# Designing a minibinder against a PncC family amidohydrolase

The target is a PncC family amidohydrolase from Alcaligenaceae.

Target sequence: MNNIDAVSDYMQEHRLLLVTAESCTAGLIAARLVDSRGAGEILDCAFVTYSPAAKQRCLDVNEATIKAYGLTSEQVSIEMAHGALARSKANVAIANTGVTEPMPKGPPEGTQCFAWVFSLPHATAQVFSETRKFDGERNEVRAASADYALARLVRLHARLIAAASGPVR

Starting binder: RVTFVSVEPSADGSSARFVVDVDGEERTVTVPLSRPTPDEEGWEAEVGGVRFIAFHDKDDDQPVVQQSPL

Computed backbone of the complex, before any changes:
Amino acid sequence: MNNIDAVSDYMQEHRLLLVTAESCTAGLIAARLVDSRGAGEILDCAFVTYSPAAKQRCLDVNEATIKAYGLTSEQVSIEMAHGALARSKANVAIANTGVTEPMPKGPPEGTQCFAWVFSLPHATAQVFSETRKFDGERNEVRAASADYALARLVRLHARLIAAASGPVR
Amino acid sequence: RVTFVSVEPSADGSSARFVVDVDGEERTVTVPLSRPTPDEEGWEAEVGGVRFIAFHDKDDDQPVVQQSPL
């Protein structure tokens, strides 16, 4: 059985429509979701913005953010997610940045940053971000990142629903 | 403009230090462990009109950060 079908079932049940903004994963998040049954109801579109200029041009990522926090950062990932949402019909975005080449002064090999932004009706946007280090070779890290991002979307949405149903009104 | 910079929980988890940039000025706030949502413990700060919540996945050292306008 395919764990991705469980993610797809959850998203269909909760009417989640996804847009992705991918750098290091380079489309693997979207591709992984399309492996599921019913993907046509839950994926709107995907942006692959591999170069710094593409992030700015296509997704309105601010140059100042890149300069202040670097390409592999939660801050750039958050802006990528917002940019993707604004250019889609989605109500949730996943963004990814990560180390593509080890650099002497950059984040360690295996470092991946994520943002999840939920833009649900009649609510303020809820922004989640995380930095995570994955072990393994480059393509193993990229694949693990895509699986992680999709699994985490489910966990984060469940957290939002639980918080909204609290006893205090 | 409010930008999350970093969060660092203490070694025993009893507190966490948030760094947030507000209009180009970094602000640091240290907060005790609390219960920001009914079902989970974490750390919560309000800076620059934005609510920040940090929480751990039990398998990771790095927290997930949630932010929302107040």

All structures and binding outcomes here are computed predictions, not measurements.

## Candidate 1

Problem: The starting binder, our first template, receives V to W at position 5, F to M at 55 and P to G at 69. V5 touches target Y69 and hydrogen-bonds to Q75 through backbone, F55 rests on target F128 and R159, and P69 grazes target T124. Help, hindrance or neither?

Solution: A large predicted hindrance, so the template stays. No reliable complex emerges, and no single replacement can be blamed.

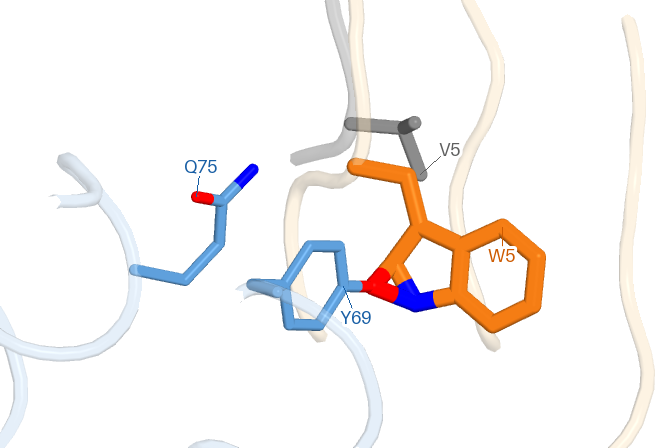
V to W at position 5 near target Y69 and Q75, with the old side chain gray, the new orange and target residues blue. The close-ups each come from a single predicted structure, whose polar contacts are dashed; the text counts only contacts that most of the models share.

## Candidate 2

Problem: Take E to M at position 40, V to E at 64 and Q to E at 67. E40 pairs with target R159, V64 lies against target F128 and E130, and Q67 bonds backbone to backbone with target V127. Does affinity fall?

Solution: Yes, predicted affinity drops sharply, with no dependable pose. Losing a salt bridge and placing an acid beside target E130 are both plausible causes.

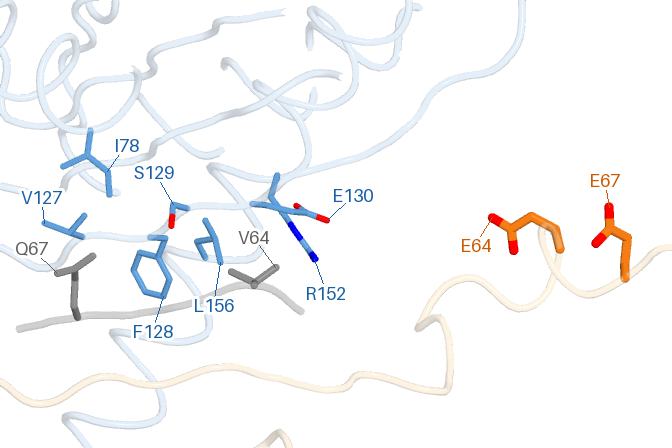
V to E at 64 and Q to E at 67, overlaid on the template's pose near target V127, F128 and E130.

## Candidate 3

Problem: Consider Q to N at position 62, a loop residue that only brushes target E130 and T131. Does the binder stick better?

Solution: Yes, predicted binding improves, and this becomes the template. N62 hydrogen-bonds to target E130 and the T131 backbone, and leans on R132. The shorter side chain probably holds its amide where these partners can reach it. Binder F55 also gains target L156, while binder D57 stops resting against target R152.

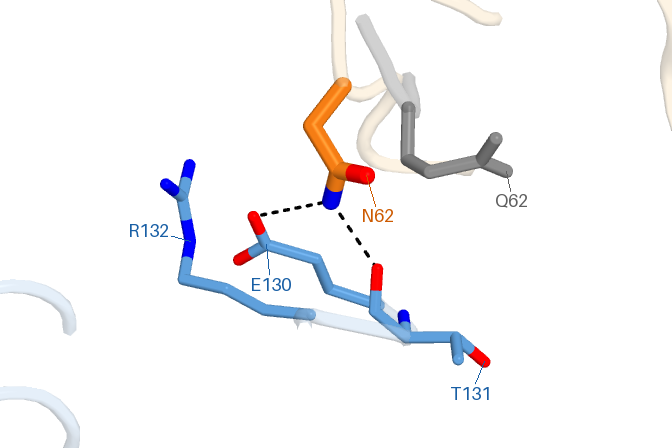
Q to N at 62 beside target E130, T131 and R132.

## Candidate 4

Problem: Try D to A at position 21, I to F at 53 and F to W at 55. D21 skims target Y69, I53 skims target R159, and F55 covers target F128, L156 and R159. Does affinity mature?

Solution: No, predicted affinity stays flat, and the template stands. W55 covers the same patch, while A21 and F53 remain peripheral. Binder N62 loses its hydrogen bonds, which may cancel any gain.

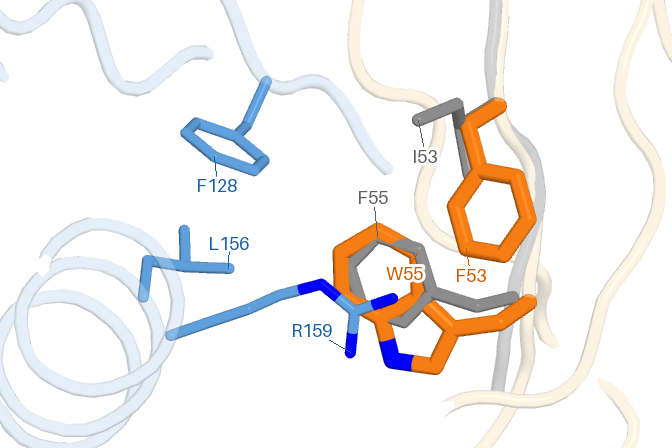
F to W at 55 and I to F at 53, with target F128, L156 and R159.

## Candidate 5

Problem: Next is P to V at position 63, a loop residue hardly touching target S129 and E130. Which way does binding move?

Solution: Neither way in the prediction, so the template is kept. V63 is equally remote, which likely explains the indifference, although binder D57 and D60 gain contact with target R152.

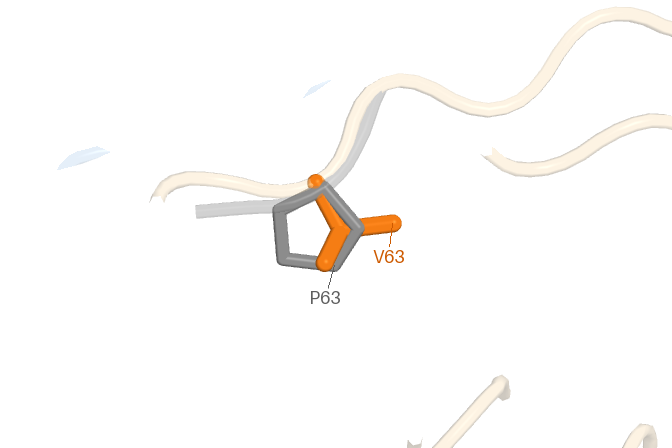
P to V at 63, with no target residue close enough to draw.

## Candidate 6

Problem: Consider D to Y at position 60. This loop aspartate forms a salt bridge with target R132 but sits near the like charge of target E130. Is the candidate worth making for tighter binding?

Solution: No, it is predicted to bind far worse. Y60 merely leans on target R132, and binder N62 loses its hold on target E130 and R132. The salt bridge and a compact loop apparently matter more than relief from repulsion.

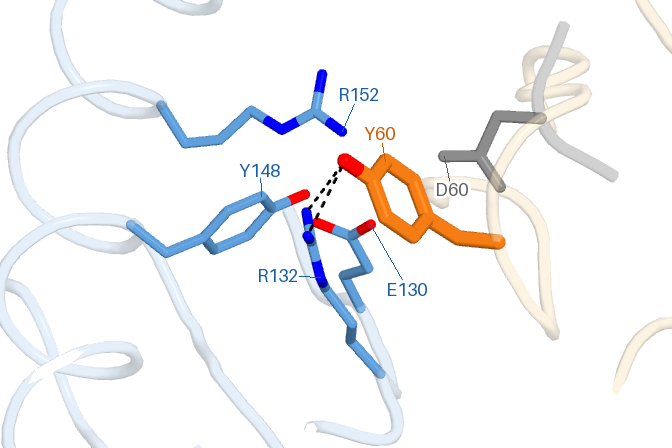
D to Y at 60, with the old binder overlaid on the new pose near target E130 and R132.

## Candidate 7

Problem: Take T to I at position 3, where the binder's first strand meets target Y69. What is the verdict: help, hindrance or neither?

Solution: Neither, by prediction, and T3 stays. I3 meets the same ring, suggesting that threonine's hydroxyl is dispensable. Binder D60 also picks up a salt bridge to target R152.

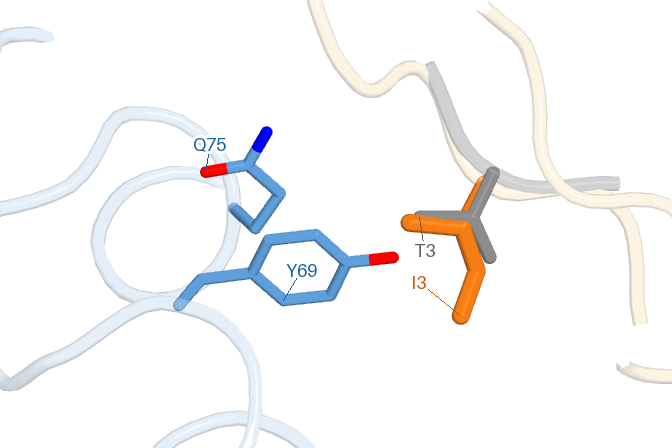
T to I at 3 near target Y69 and Q75.

## Candidate 8

Problem: Combine F to N at position 4, E to D at 40 and N to Q at 62. F4 makes a backbone hydrogen bond with target Q75, E40 pairs with target R159, and N62 engages target E130, T131 and R132. Is affinity reduced?

Solution: Yes, computed affinity falls steeply. D40 keeps its salt bridge, but Q62 only rests on target T131. N4 bonds to target Y69, while binder T3 and V5 lose their contacts. Undoing candidate 3 probably contributes, as may the disturbed first strand.

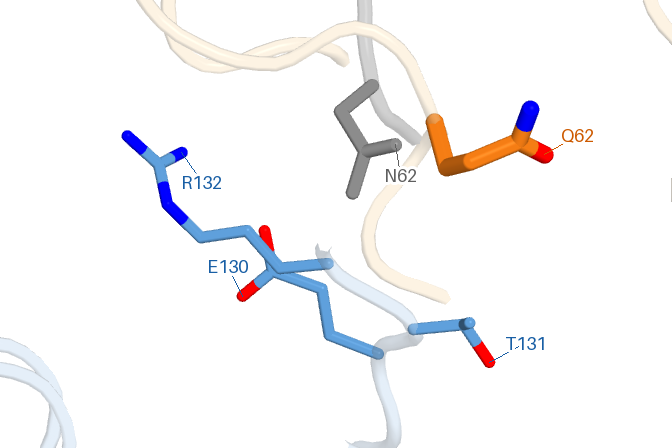
N to Q at 62 beside target E130, T131 and R132.

## Candidate 9

Problem: Try D to I at position 21, F to Y at 55 and D to W at 60. D21 grazes target Y69, F55 covers target F128, L156 and R159, and D60 pairs with target R132. Does the binder hold on better?

Solution: No, modelled binding is much worse. I21 stays marginal, Y55 hydrogen-bonds to target R159 but leaves F128 and L156, and W60 finds no lasting partner. Lost hydrophobic contact and the missing salt bridge may both contribute.

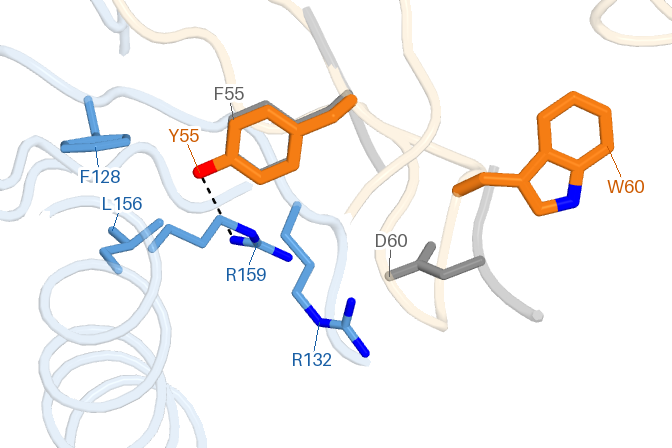
F to Y at 55 and D to W at 60, with target F128, R132, L156 and R159.

## Candidate 10

Problem: Take P to V at position 63, V to I at 64 and P to L at 69. P63 brushes target S129 and E130, V64 lies on target F128 and E130, and P69 rests on target T124. Would this count as affinity maturation?

Solution: Yes, predicted affinity matures, and all three replacements enter the template. I64 additionally reaches target R152 and L156, and binder D60 gains a salt bridge to R152. V63 and L69 scarcely touch the target. Isoleucine's extra carbon plausibly fills space between the target's strand and helix, though it is never tested alone.

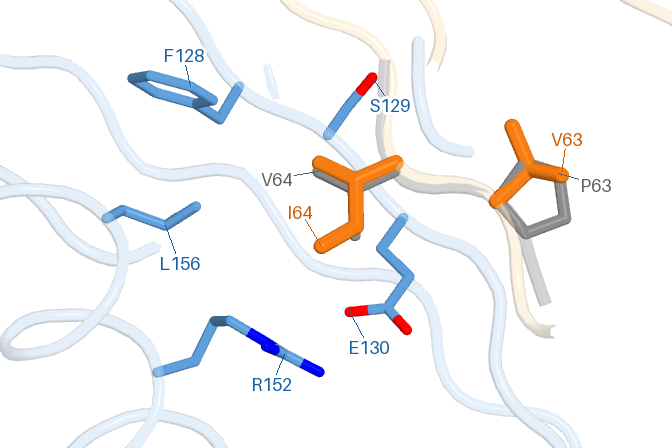
V to I at 64 and P to V at 63, with target F128, E130, R152 and L156.

## Candidate 11

Problem: Consider N to W at position 62, where asparagine hydrogen-bonds to target E130 and T131 and leans on R132. In which direction does binding go?

Solution: Far downward in the prediction. W62 only grazes target R132, the pose shifts, and binder V5 and F55 lose contacts. The large indole seemingly cannot fit this polar site as asparagine does.

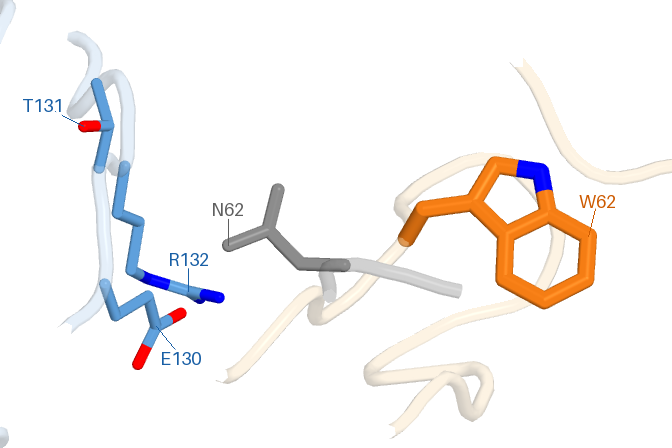
N to W at 62 near target E130, T131 and R132.

## Candidate 12

Problem: Try T to V at position 3, which touches target Y69. Is this worth synthesizing for a tighter grip?

Solution: Probably not, as predicted binding looks unchanged, and the template stays. V3 keeps the contact, and binder R1 gains a hydrogen bond to target T65. Like isoleucine, valine shares threonine's branched shape, which may be all this position needs.

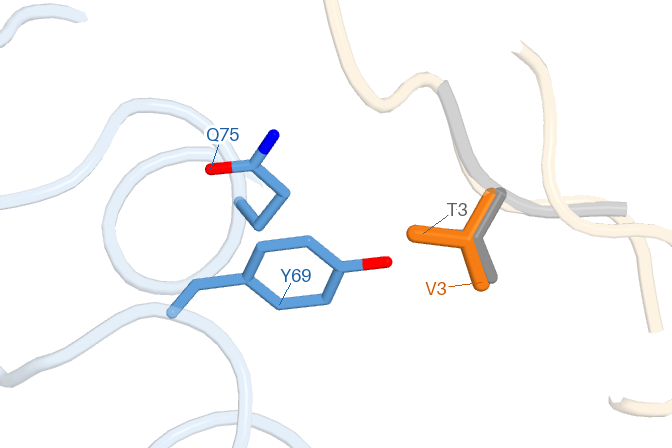
T to V at 3 near target Y69 and Q75.

## Candidate 13

Problem: Combine V to Y at position 5, Q to V at 66 and Q to I at 67. V5 contacts target Y69 and Q75, Q66 hydrogen-bonds to target Q126 and lies on F128, and Q67 pairs with the backbone of target V127. Do these help, hinder or do neither?

Solution: They are predicted to hinder greatly, leaving no credible complex. As in candidate 1, a bulky ring at position 5 may crowd the contact, but valine at 66 also lacks glutamine's hydrogen-bonding amide.

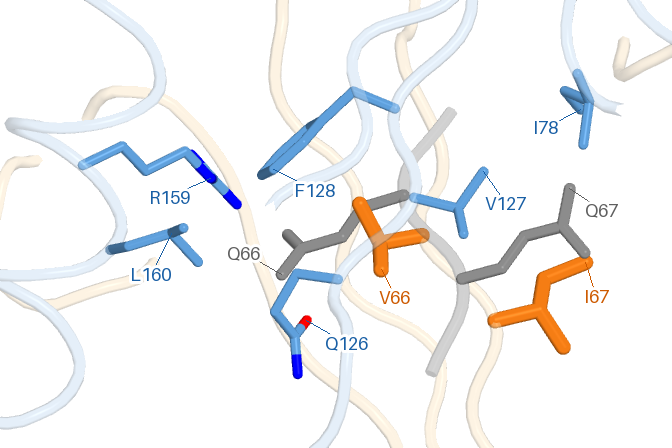
Q to V at 66 and Q to I at 67, overlaid on the template's pose near target Q126, V127 and F128.

## Candidate 14

Problem: Take Q to L at position 67, whose backbone bonds to that of target V127. Does affinity decrease?

Solution: Yes, predicted affinity decreases, so Q67 stays. L67 keeps the backbone bond and even adds packing against target V127. The contacts do not explain the loss.

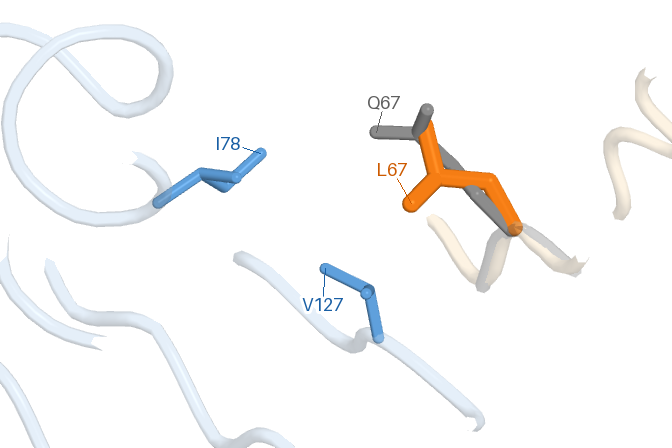
Q to L at 67 beside target I78 and V127.

## Candidate 15

Problem: Consider F to L at position 4, which makes a backbone hydrogen bond with target Q75. Does the binder stick better?

Solution: No, modelled binding stays roughly level, and F4 is retained. L4 keeps the bond, presumably because it does not depend on the aromatic ring.

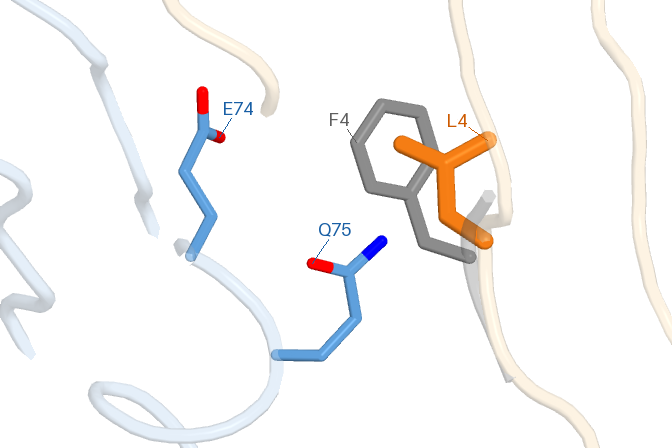
F to L at 4 near target E74 and Q75.

## Candidate 16

Problem: Try F to Y at position 55, D to Y at 60 and V to Y at 65. F55 covers target F128, L156 and R159, D60 pairs with target R132 and R152, and V65 bonds to the backbone of target S129. Is this affinity-maturing?

Solution: No, computed affinity erodes. Y60 lies on target Y148, R152 and R155 and makes a backbone hydrogen bond with R132, while Y65 keeps its bond and reaches target E74. Yet Y55 hardly meets its patch, and the salt bridges at 60 vanish. The new contacts apparently cannot repay those losses.

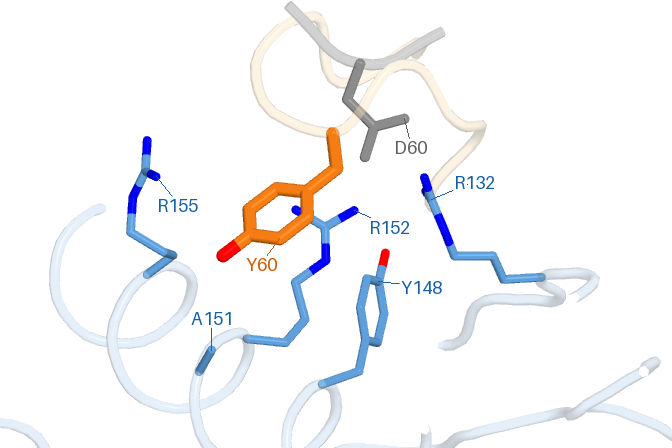
D to Y at 60 among target R132, Y148, R152 and R155.

## Candidate 17

Problem: Take D to R at position 21, Q to R at 66 and L to P at 69. D21 skims target Y69, Q66 engages target Q126 and F128, and L69 skims target T124. Which way does binding shift?

Solution: Downward, by prediction. R21 stays peripheral, R66 keeps the same partners, and P69 settles on target T124. These contacts give no clear reason, although positive charge near target R159 could be unwelcome.

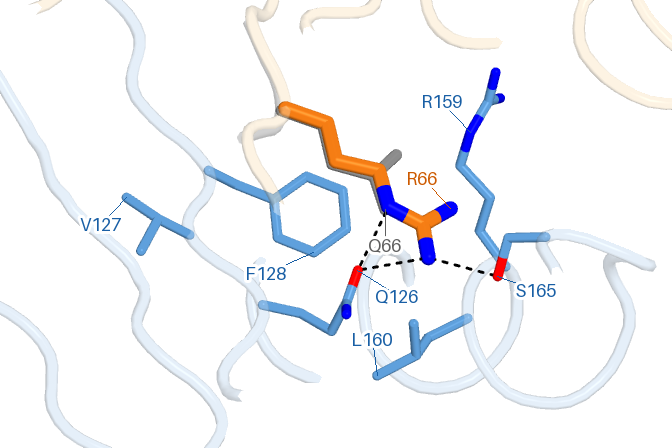
Q to R at 66 near target Q126, F128 and R159.

## Candidate 18

Problem: Combine R to D at position 1, N to H at 62 and I to T at 64. R1 has no stable partner, N62 engages target E130, T131 and R132, and I64 touches target F128, E130, R152 and L156. Is it worth making for tighter binding?

Solution: Probably not, since predicted binding is about equal, and the template holds. D1 stays unengaged. H62 hydrogen-bonds to target R132 and the K133 backbone, while T64 keeps target F128 and hydrogen-bonds to E130 and R152. These bonds may offset the salt bridges that binder D57 and D60 lose with target R152.

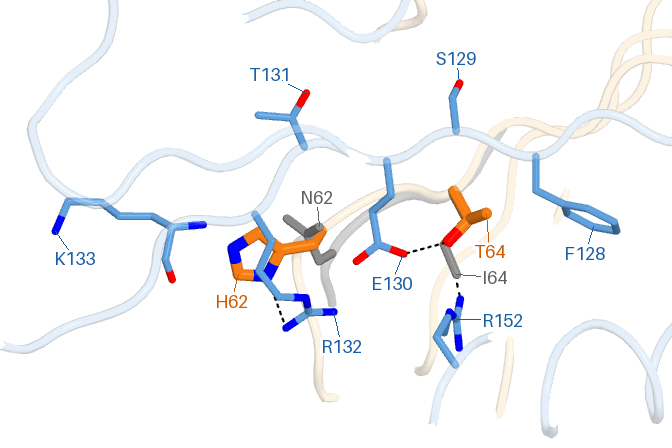
I to T at 64 and N to H at 62, with target F128, E130, R132, K133 and R152.

## Candidate 19

Problem: Try T to H at position 3, I to K at 64 and Q to A at 66. T3 touches target Y69, I64 sits among target F128, E130, R152 and L156, and Q66 engages target Q126 and F128. Help, hindrance or neither?

Solution: A severe predicted hindrance, with no trustworthy pose. Lysine puts a charge into a partly hydrophobic site and alanine removes an amide, but the effects cannot be separated.

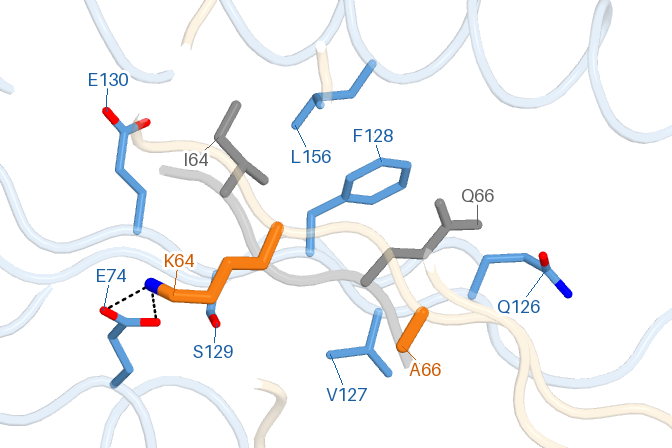
I to K at 64 and Q to A at 66, overlaid on the template's pose near target Q126, F128, E130 and L156.

## What this target wants

The best design is candidate 10, carrying N62, V63, I64 and L69. It has a confidently modelled interface and is predicted to bind far better than the starting binder.

Final binder: RVTFVSVEPSADGSSARFVVDVDGEERTVTVPLSRPTPDEEGWEAEVGGVRFIAFHDKDDDNVIVQQSLL

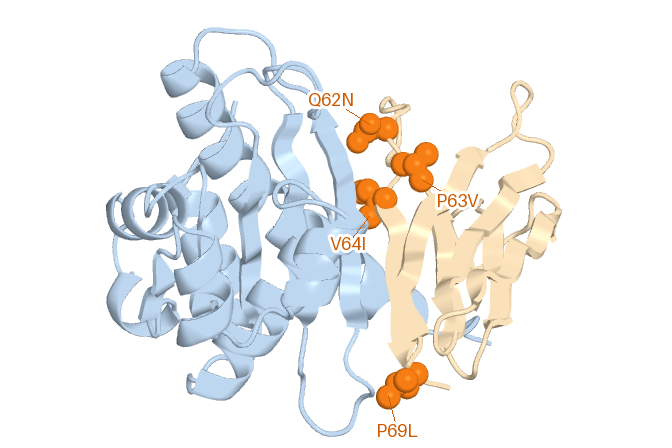
The final complex, with the target pale blue, the binder pale orange and side chains that differ from the start as orange spheres.

The predictions favor a binder strand that pairs, through positions 65 and 67, with the backbone of target S129 and V127. Beside it, they favor F55 and a branched, uncharged residue at 64, with isoleucine in the best design, covering target F128 and L156. Binder Q66 adds a hydrogen bond to target Q126.

Around this core, they favor a compact polar residue at 62, especially asparagine, and acids at binder positions 40, 57 and 60 facing target R159, R152 and R132. Against target Y69 and Q75, threonine, valine or isoleucine serves at 3, phenylalanine or leucine at 4, and valine at 5.

The predictions argue against tyrosine at 60, tryptophan at 62 and leucine at 67, each harmful alone. Large rings at 5, tyrosine at 55, charges at 64 and replacements of Q66 also look risky, although that evidence comes only from combined replacements.